User: A tryptophan on a strand, near a phenylalanine-bearing loop and a charged helix, marks this site on a glutamine amidotransferase domain-containing protein from a Candidatus Rokubacteria bacterium.

The target, possibly a single domain, is: MEVARVGIVGDFDAGYEIHHTSDRALAQLGLRPQWVASSEVSAQRPEERLAGYAGLLIAPASRPYRSIAGVHAAIRFARERGVPLVGT

The starting nanobody, numbered sequentially rather than by an antibody scheme, is: QVQLQESGGGLVQTGGSLRLSCKASGRTDLLGSMAWSRQAPGKQREFVASIDLYDGTTYYSGSVKGRFTVSRDNAKETVYLQMNDLKPEDSAVYYCAAGYATYEGSGDYAYLYWGRGTQVTVSS

Backbone model:
């Protein structure tokens, strides 16, 4: 049985404790956390990067997102495809 | 609370090979990725290679691709770096790193834990 992947959409900041806490919490639940930079999400074709995750988490920002459009596209993708989404 | 210990560094001639090991201990069951970085004197630390501990997918920097291979043991407690065709510019302290998440691609990883490093010196 494959371990469910969760996409963490946002821009990882090693100095931001909440990003580390999120990684650890997901791993403790038996999930595979995988970071997806906001700039890697296409506004036109978000499925190219986001297909295959069992769920998405929108990471809190320590600084402005590299691409707010990418974050918006990830939220739309989750809503339209019925993918579980947790935001902050 | 993960401790990382590198081993296998040393002196080798240009064109030679060396194999580094990194053993993780402590609460290692939740680790999602491990990586190698290096730092030469007076330079910034740079990413070398990483491995996803769930599926074994590997990533390499352009400067080492085709010459270096990262691998792991079945218990996911030890990762290796096989370094072939070594060049003087590969001389550095090599660091092992580990974290809970993975990141598709090379270079931009969230590694929380770092080892003390092992010296690799490549002579002409």
């Amino acid at each position: 049985m494959e371990v469910a992947r969760v996409g963490i959409v946002g821009d990882f900041d090693a100095g931001y404790e909440i990003h580390h806490t999120s990684d650890r919490a997901l791993a403790q639940l038996g999930l595979r956390p995988q970071w997806v930079a906001s700039s890697e999400v296409s506004a036109q074709r978000p499925e190219e990067r986001l297909a295959g995750y069992a769920g998405l988490l929108i990471a809190p920002a320590s600084r402005p997102y590299r691409s707010i459009a990418g974050v918006h596209a990830a939220i739309r993708f989750a809503r339209e495809r019925g993918v579980p989404l947790v935001g902050t | 609370q993960v401790q990382l210990q590198e081993s296998g560094g040393g002196l080798v001639q240009t064109g030679g090979s060396l194999r580094l090991s990194c053993k993780a201990s402590g609460r290692t069951d939740l680790l999602g990725s491990m990586a190698w970085s290096r730092q030469a004197p007076g330079k910034q630390r740079e990413f070398v290679a990483s491995i996803d501990l769930y599926d074994g997918t590997t990533y390499y920097s352009g400067s080492v691709k085709g010459r270096f291979t990262v691998s792991r043991d079945n218990a996911k407690e030890t990762v290796y770096l096989q370094m072939n065709d070594l060049k003087p510019e590969d001389s550095a302290v090599y660091y092992c790193a580990a974290g809970y998440a993975t990141y598709e691609g090379s270079g931009d990883y969230a590694y929380l834990y770092w080892g003390r490093g092992t010296q690799v010196t490549v002579s002409s």

How does it sit?

Model: Every structure and binding outcome here is a computer prediction, not a measurement. CDR3 runs along the target's P33 to W35 strand, CDR2 meets target R32, and CDR1 lies against the helix at target A27 and Q28.

User: What does the first step, Y109H in CDR3, do?

Model: It performs about the same in silico. Neither ring holds a steady contact with the target, and although binder A101 loses touch with target D23, the parent sequence stays.

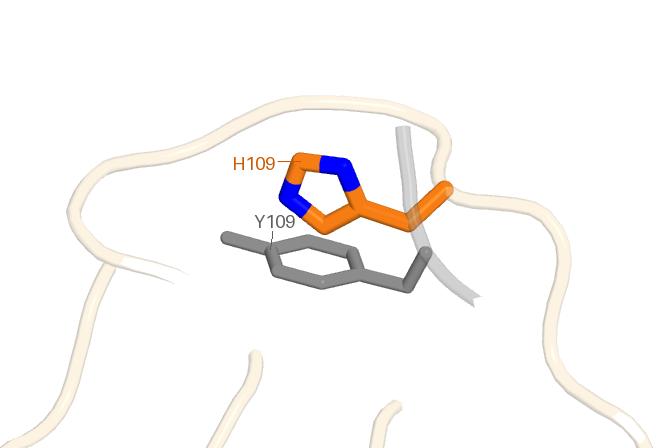
Y109H, with the old side chain gray and the new one orange; target residues, blue in these close-ups, are too distant to appear. Only one of the repeated predictions is pictured each time, with dashes for its possible hydrogen bonds; the text follows the consensus of the predictions, so the two can differ.

User: And Y100R, also in CDR3?

Model: It is a poorer predicted binder. The tyrosine rests against target D23 and R24, while the variant cannot be placed reliably. A positive charge beside R24 may be unwelcome, or the ring may be missed.

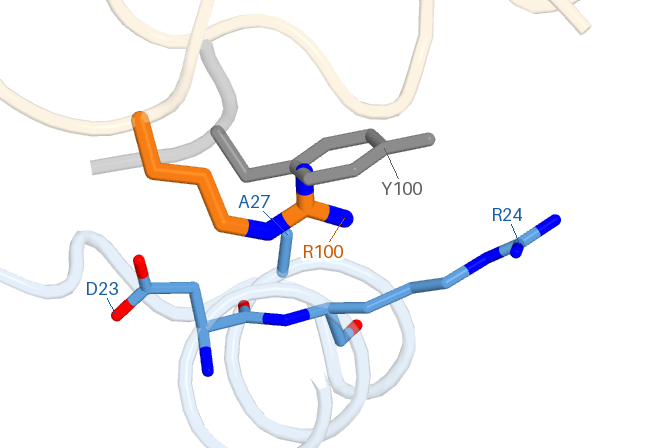
Y100R laid onto the parent's pose, with target D23, R24 and A27.

User: What about Y54N in CDR2?

Model: This edit underperforms in silico. The tyrosine lies against target R32. With asparagine the binding position becomes uncertain, so no new contacts explain the drop.

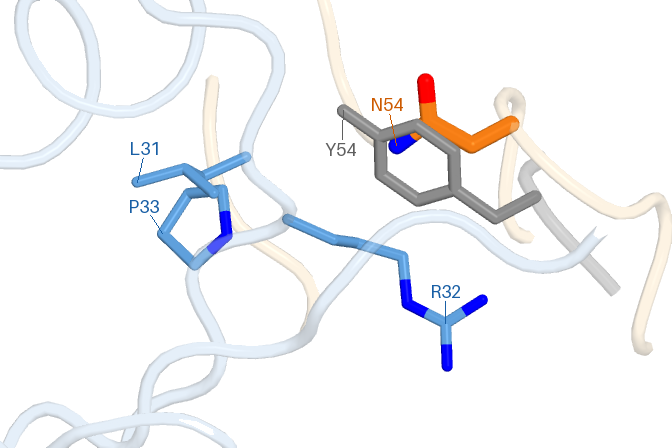
Y54N beside target L31, R32 and P33.

User: How does A101F in CDR3 fare?

Model: It gives a poorer predicted binder, with no dependable placement. Alanine tucks between target D23 and P33, where a phenyl ring probably lacks room.

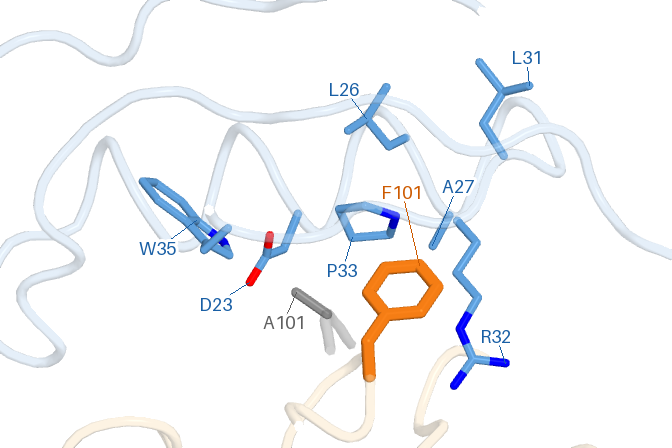
A101F among target residues including D23, P33 and W35.

User: And A110L, further along that loop?

Model: Predicted binding is essentially unchanged. Leucine keeps alanine's contact with target F12 and reaches W35 too, but brings no benefit and is not kept.

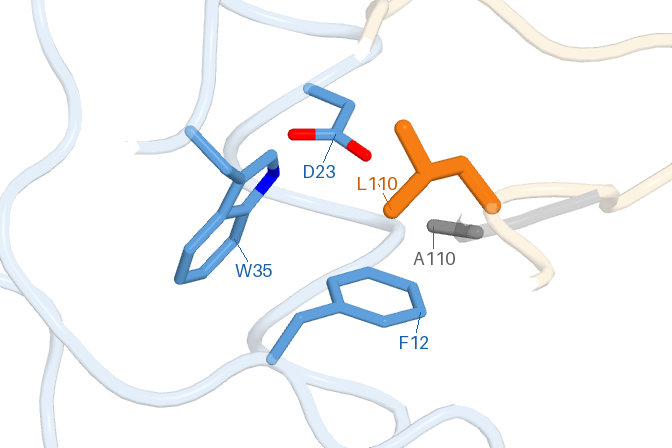
A110L with target F12, D23 and W35.

User: What happens with R27E in CDR1?

Model: It outperforms the parent sequence in silico by a wide margin and replaces it. Arginine only grazes target Q28, whereas glutamate forms a salt bridge with target R24, plausibly turning repulsion into attraction. CDR3 adjusts too: binder Y103 meets target E40, Y109 reaches target G10 and D11, and A110 leaves target F12.

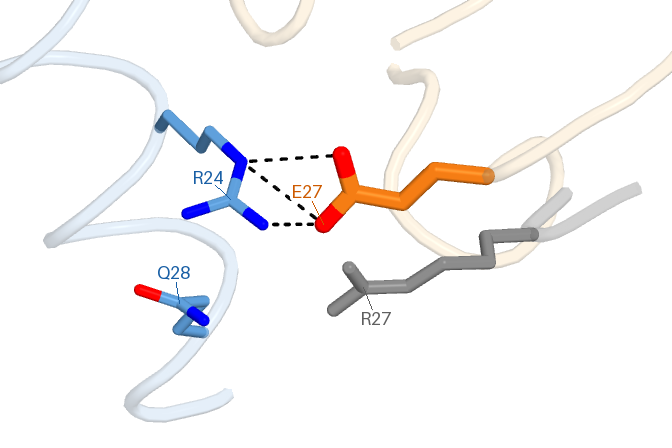
R27E with target R24 and Q28.

User: What about A110T with L112Q, both in CDR3?

Model: The pair underperforms in silico. Threonine keeps alanine's contact with target W35, and glutamine adds a hydrogen bond to target H20, which leucine simply leans on. Binder Y109, however, loses its hold on target G10, D11 and F12. Polar groups may suit this aromatic patch poorly, though neither edit can be blamed alone.

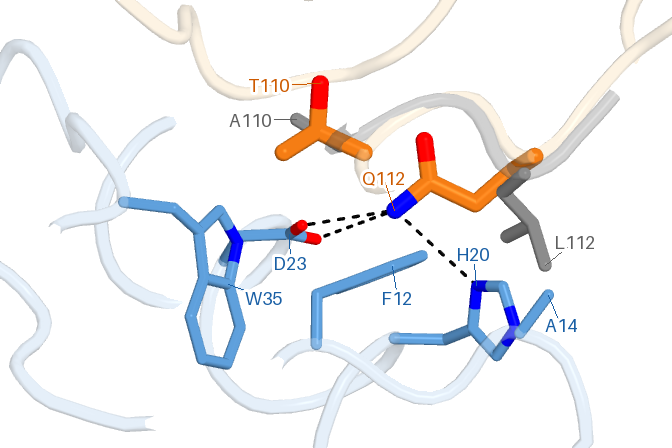
A110T and L112Q near target F12, H20 and W35.

User: How does A101L do?

Model: It is a far poorer predicted binder. Alanine's fit against target D23 and P33 gives way to an uncertain placement. As with phenylalanine, the space seems too tight.

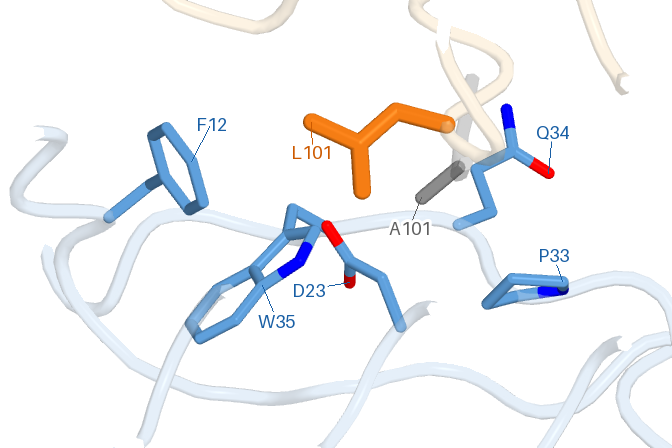
A101L near target D23, P33 and W35.

User: And Y100I?

Model: It underperforms heavily in silico. Isoleucine still touches target D23 and R24, but binder Y103 loses target E40, and Y109 loses target G10 and D11. Taken with the arginine result, this suggests that tyrosine's flat ring helps seat the loop.

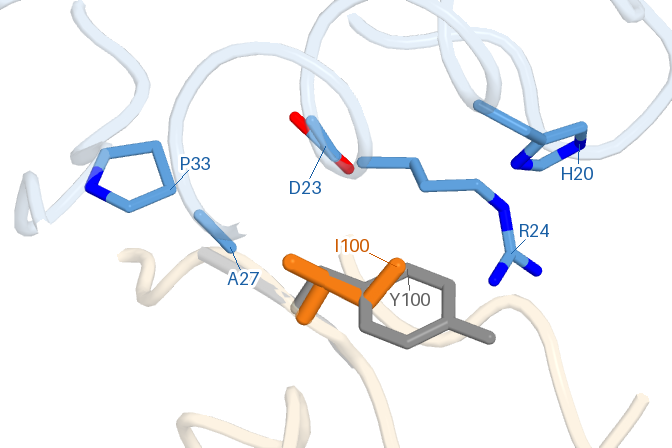
Y100I with target residues including H20, D23 and R24.

User: What does L112F do?

Model: It makes a better predicted binder and becomes the parent sequence. Leucine touches only target H20, while phenylalanine spreads across F12, A14, H19 and H20. Binder Y100 and Y113 also meet target H20. The broad ring probably fills the space between loop and helix more fully.

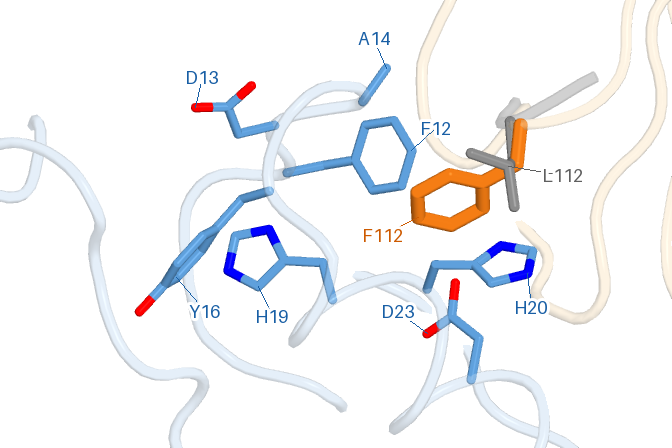
L112F near target F12, A14, H19 and H20.

User: And Y109H together with A110I?

Model: Together they outperform the parent sequence in silico, and both carry forward. Isoleucine nestles against target F12 and W35, which alanine only brushes. Histidine merely skims F12, giving up tyrosine's hydrogen bonds to the target's G10 and F12 backbone. Binder T102 gains a hydrogen bond to target P33, while Y103 leaves target W35 and F112 leaves target F12 and H19. Better nonpolar packing may outweigh the losses, but the credit belongs to the pair.

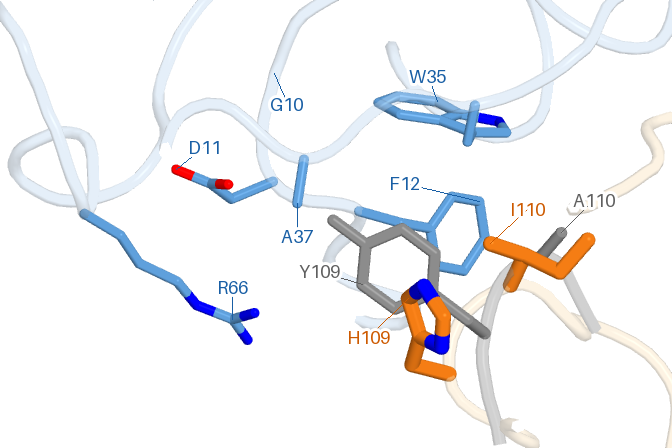
Y109H and A110I near target G10, D11, F12 and W35.

User: What about H109Y with I110P?

Model: The result is a much poorer predicted binder. Tyrosine finds no steady contact where histidine skims target F12. Proline touches target F12 and A14 but lacks isoleucine's contact with W35, and binder Y103 loses target E40. Proline's rigid backbone may distort the loop, although the edits are not separated here.

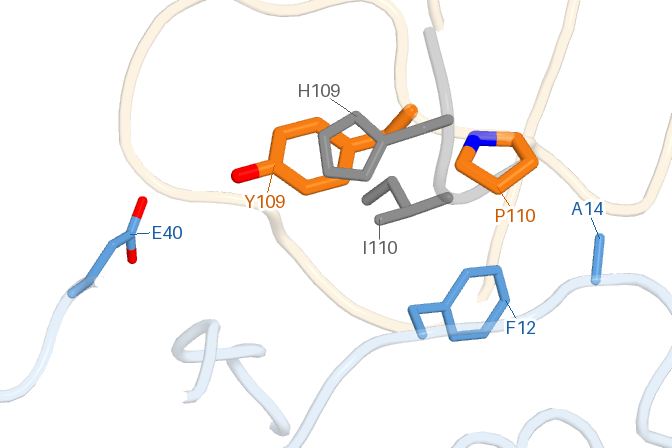
H109Y and I110P, with the old binder laid onto the new pose, near target F12, A14 and E40.

User: And I110L alone?

Model: It falls far short in silico. Leucine keeps target F12 but loses W35, which binder Y103 now touches. The two side chains are isomers, so shape is the likely cause: isoleucine branches nearer the backbone and seems to fit both rings better in this parent sequence.

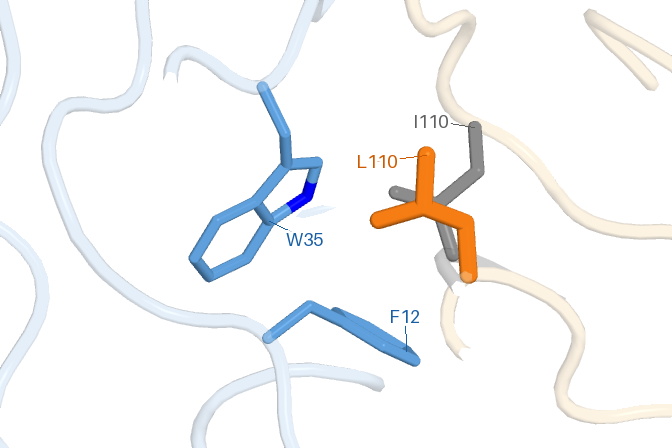
I110L with target F12 and W35.

User: How does E104L in CDR3 fare?

Model: Predicted binding holds about level, so the parent sequence stays. A salt bridge with target R49 becomes a simple packing contact, and binder T102 loses a hydrogen bond to target P33. Binder D55 gains a salt bridge with target R5, which may compensate.

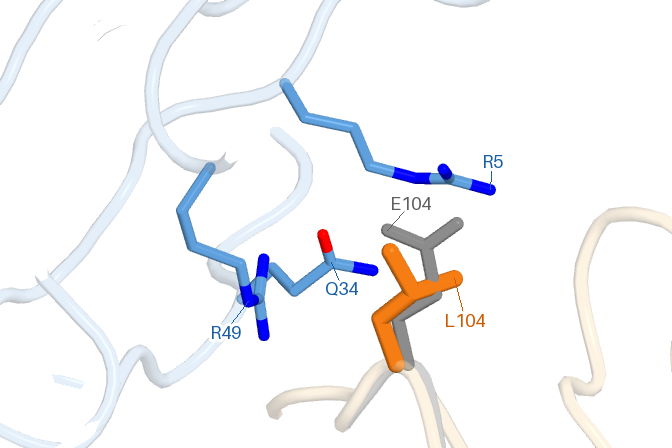
E104L with target R5, Q34 and R49.

User: What does I110F do?

Model: It underperforms in silico. Phenylalanine touches target F12 and W35 just as isoleucine does, so the contacts alone do not explain the loss.

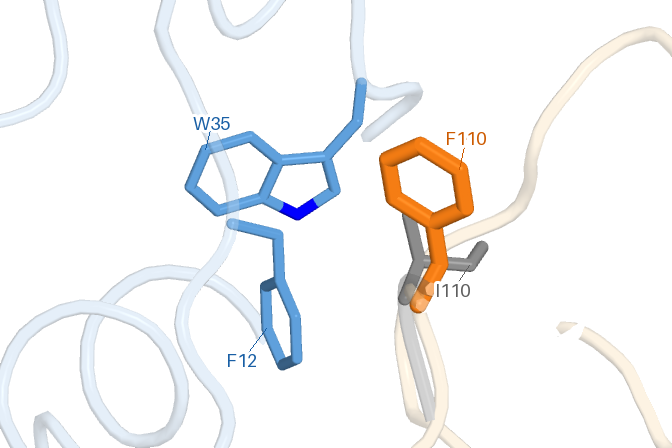
I110F with target F12 and W35.

User: And Y54L with T102S, in CDR2 and CDR3?

Model: The pair is a comparable predicted binder and is not kept. Leucine takes tyrosine's place against target R32. Serine loses one of threonine's hydrogen bonds to target P33, but retains the backbone pairing with P33 and W35 and the bond to Q34.

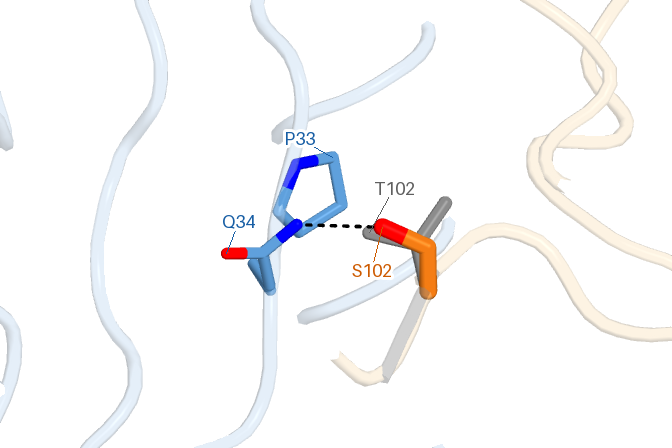
T102S with target P33 and Q34.

User: What about G99S, near the start of CDR3?

Model: It outperforms the parent sequence in silico and takes over. Glycine has no steady target contact, and serine only brushes target D23. That hardly explains the gain, though replacing a flexible glycine might steady the loop.

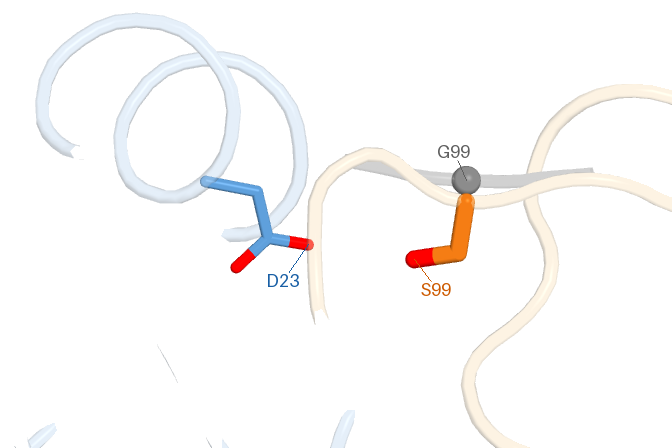
G99S beside target D23.

User: And L30F in CDR1 with Y103R in CDR3?

Model: They make a poorer predicted binder. Phenylalanine keeps leucine's contacts with target A27 and Q28, while arginine trades tyrosine's hydrogen bond and packing with target E40 for a salt bridge. Binder Y100 gains target A27, but T102 loses a hydrogen bond to target P33. Either edit could be responsible.

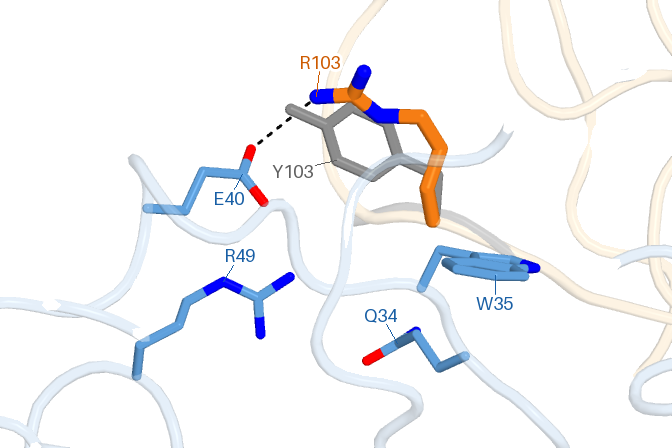
Y103R with target Q34, W35, E40 and R49.

User: How does Y54T do?

Model: It is roughly even in silico, leaving the parent sequence in place. Threonine stays against target R32 and adds a hydrogen bond to it. A ring seems unnecessary here, which leaves asparagine's earlier result unexplained.

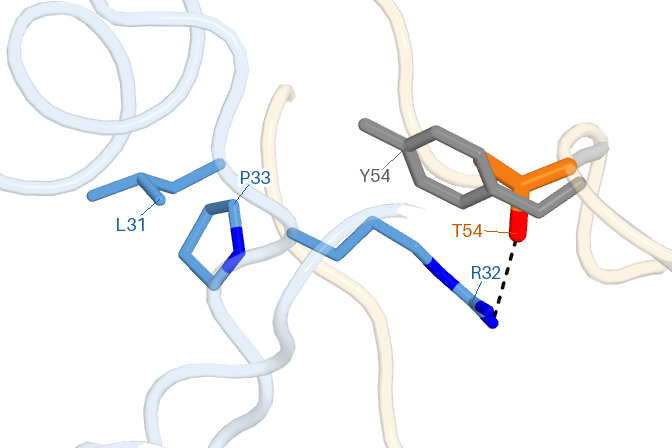
Y54T beside target L31, R32 and P33.

User: Which design is best overall?

Model: The one carrying R27E, G99S, Y109H, A110I and L112F. It is a far better predicted binder than the start, and its interface is modelled with confidence.

Its sequence is: QVQLQESGGGLVQTGGSLRLSCKASGETDLLGSMAWSRQAPGKQREFVASIDLYDGTTYYSGSVKGRFTVSRDNAKETVYLQMNDLKPEDSAVYYCAASYATYEGSGDHIYFYWGRGTQVTVSS

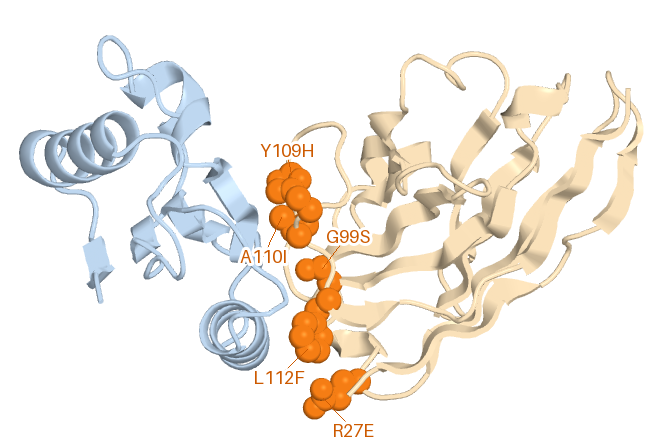
The final complex, with the target pale blue, the binder pale orange and the changed side chains as orange spheres.

User: What does this target want from a binder?

Model: The predictions favor acidic side chains facing its arginines: binder E27 at target R24, and binder D52 and D55 at target R32, though those aspartates are never varied. They favor a CDR3 that pairs its backbone with target P33 and W35 through T102, with tyrosine at 100 against the helix, a small alanine at 101 and serine over glycine at 99.

Around the target's aromatic residues, they favor binder I110 against F12 and W35, and binder F112 against A14 and H20. Binder L30 and Y103 complete the interface at target A27 and Q28 and at E40, respectively. Positions 54 and 104 are more tolerant.

The predictions argue against bulk at 101, arginine at 27, arginine or isoleucine at 100, asparagine at 54, and replacing I110 with leucine or phenylalanine. They also disfavor the pairs A110T with L112Q, H109Y with I110P, and L30F with Y103R, so a new hydrogen bond or salt bridge does not by itself ensure better predicted binding.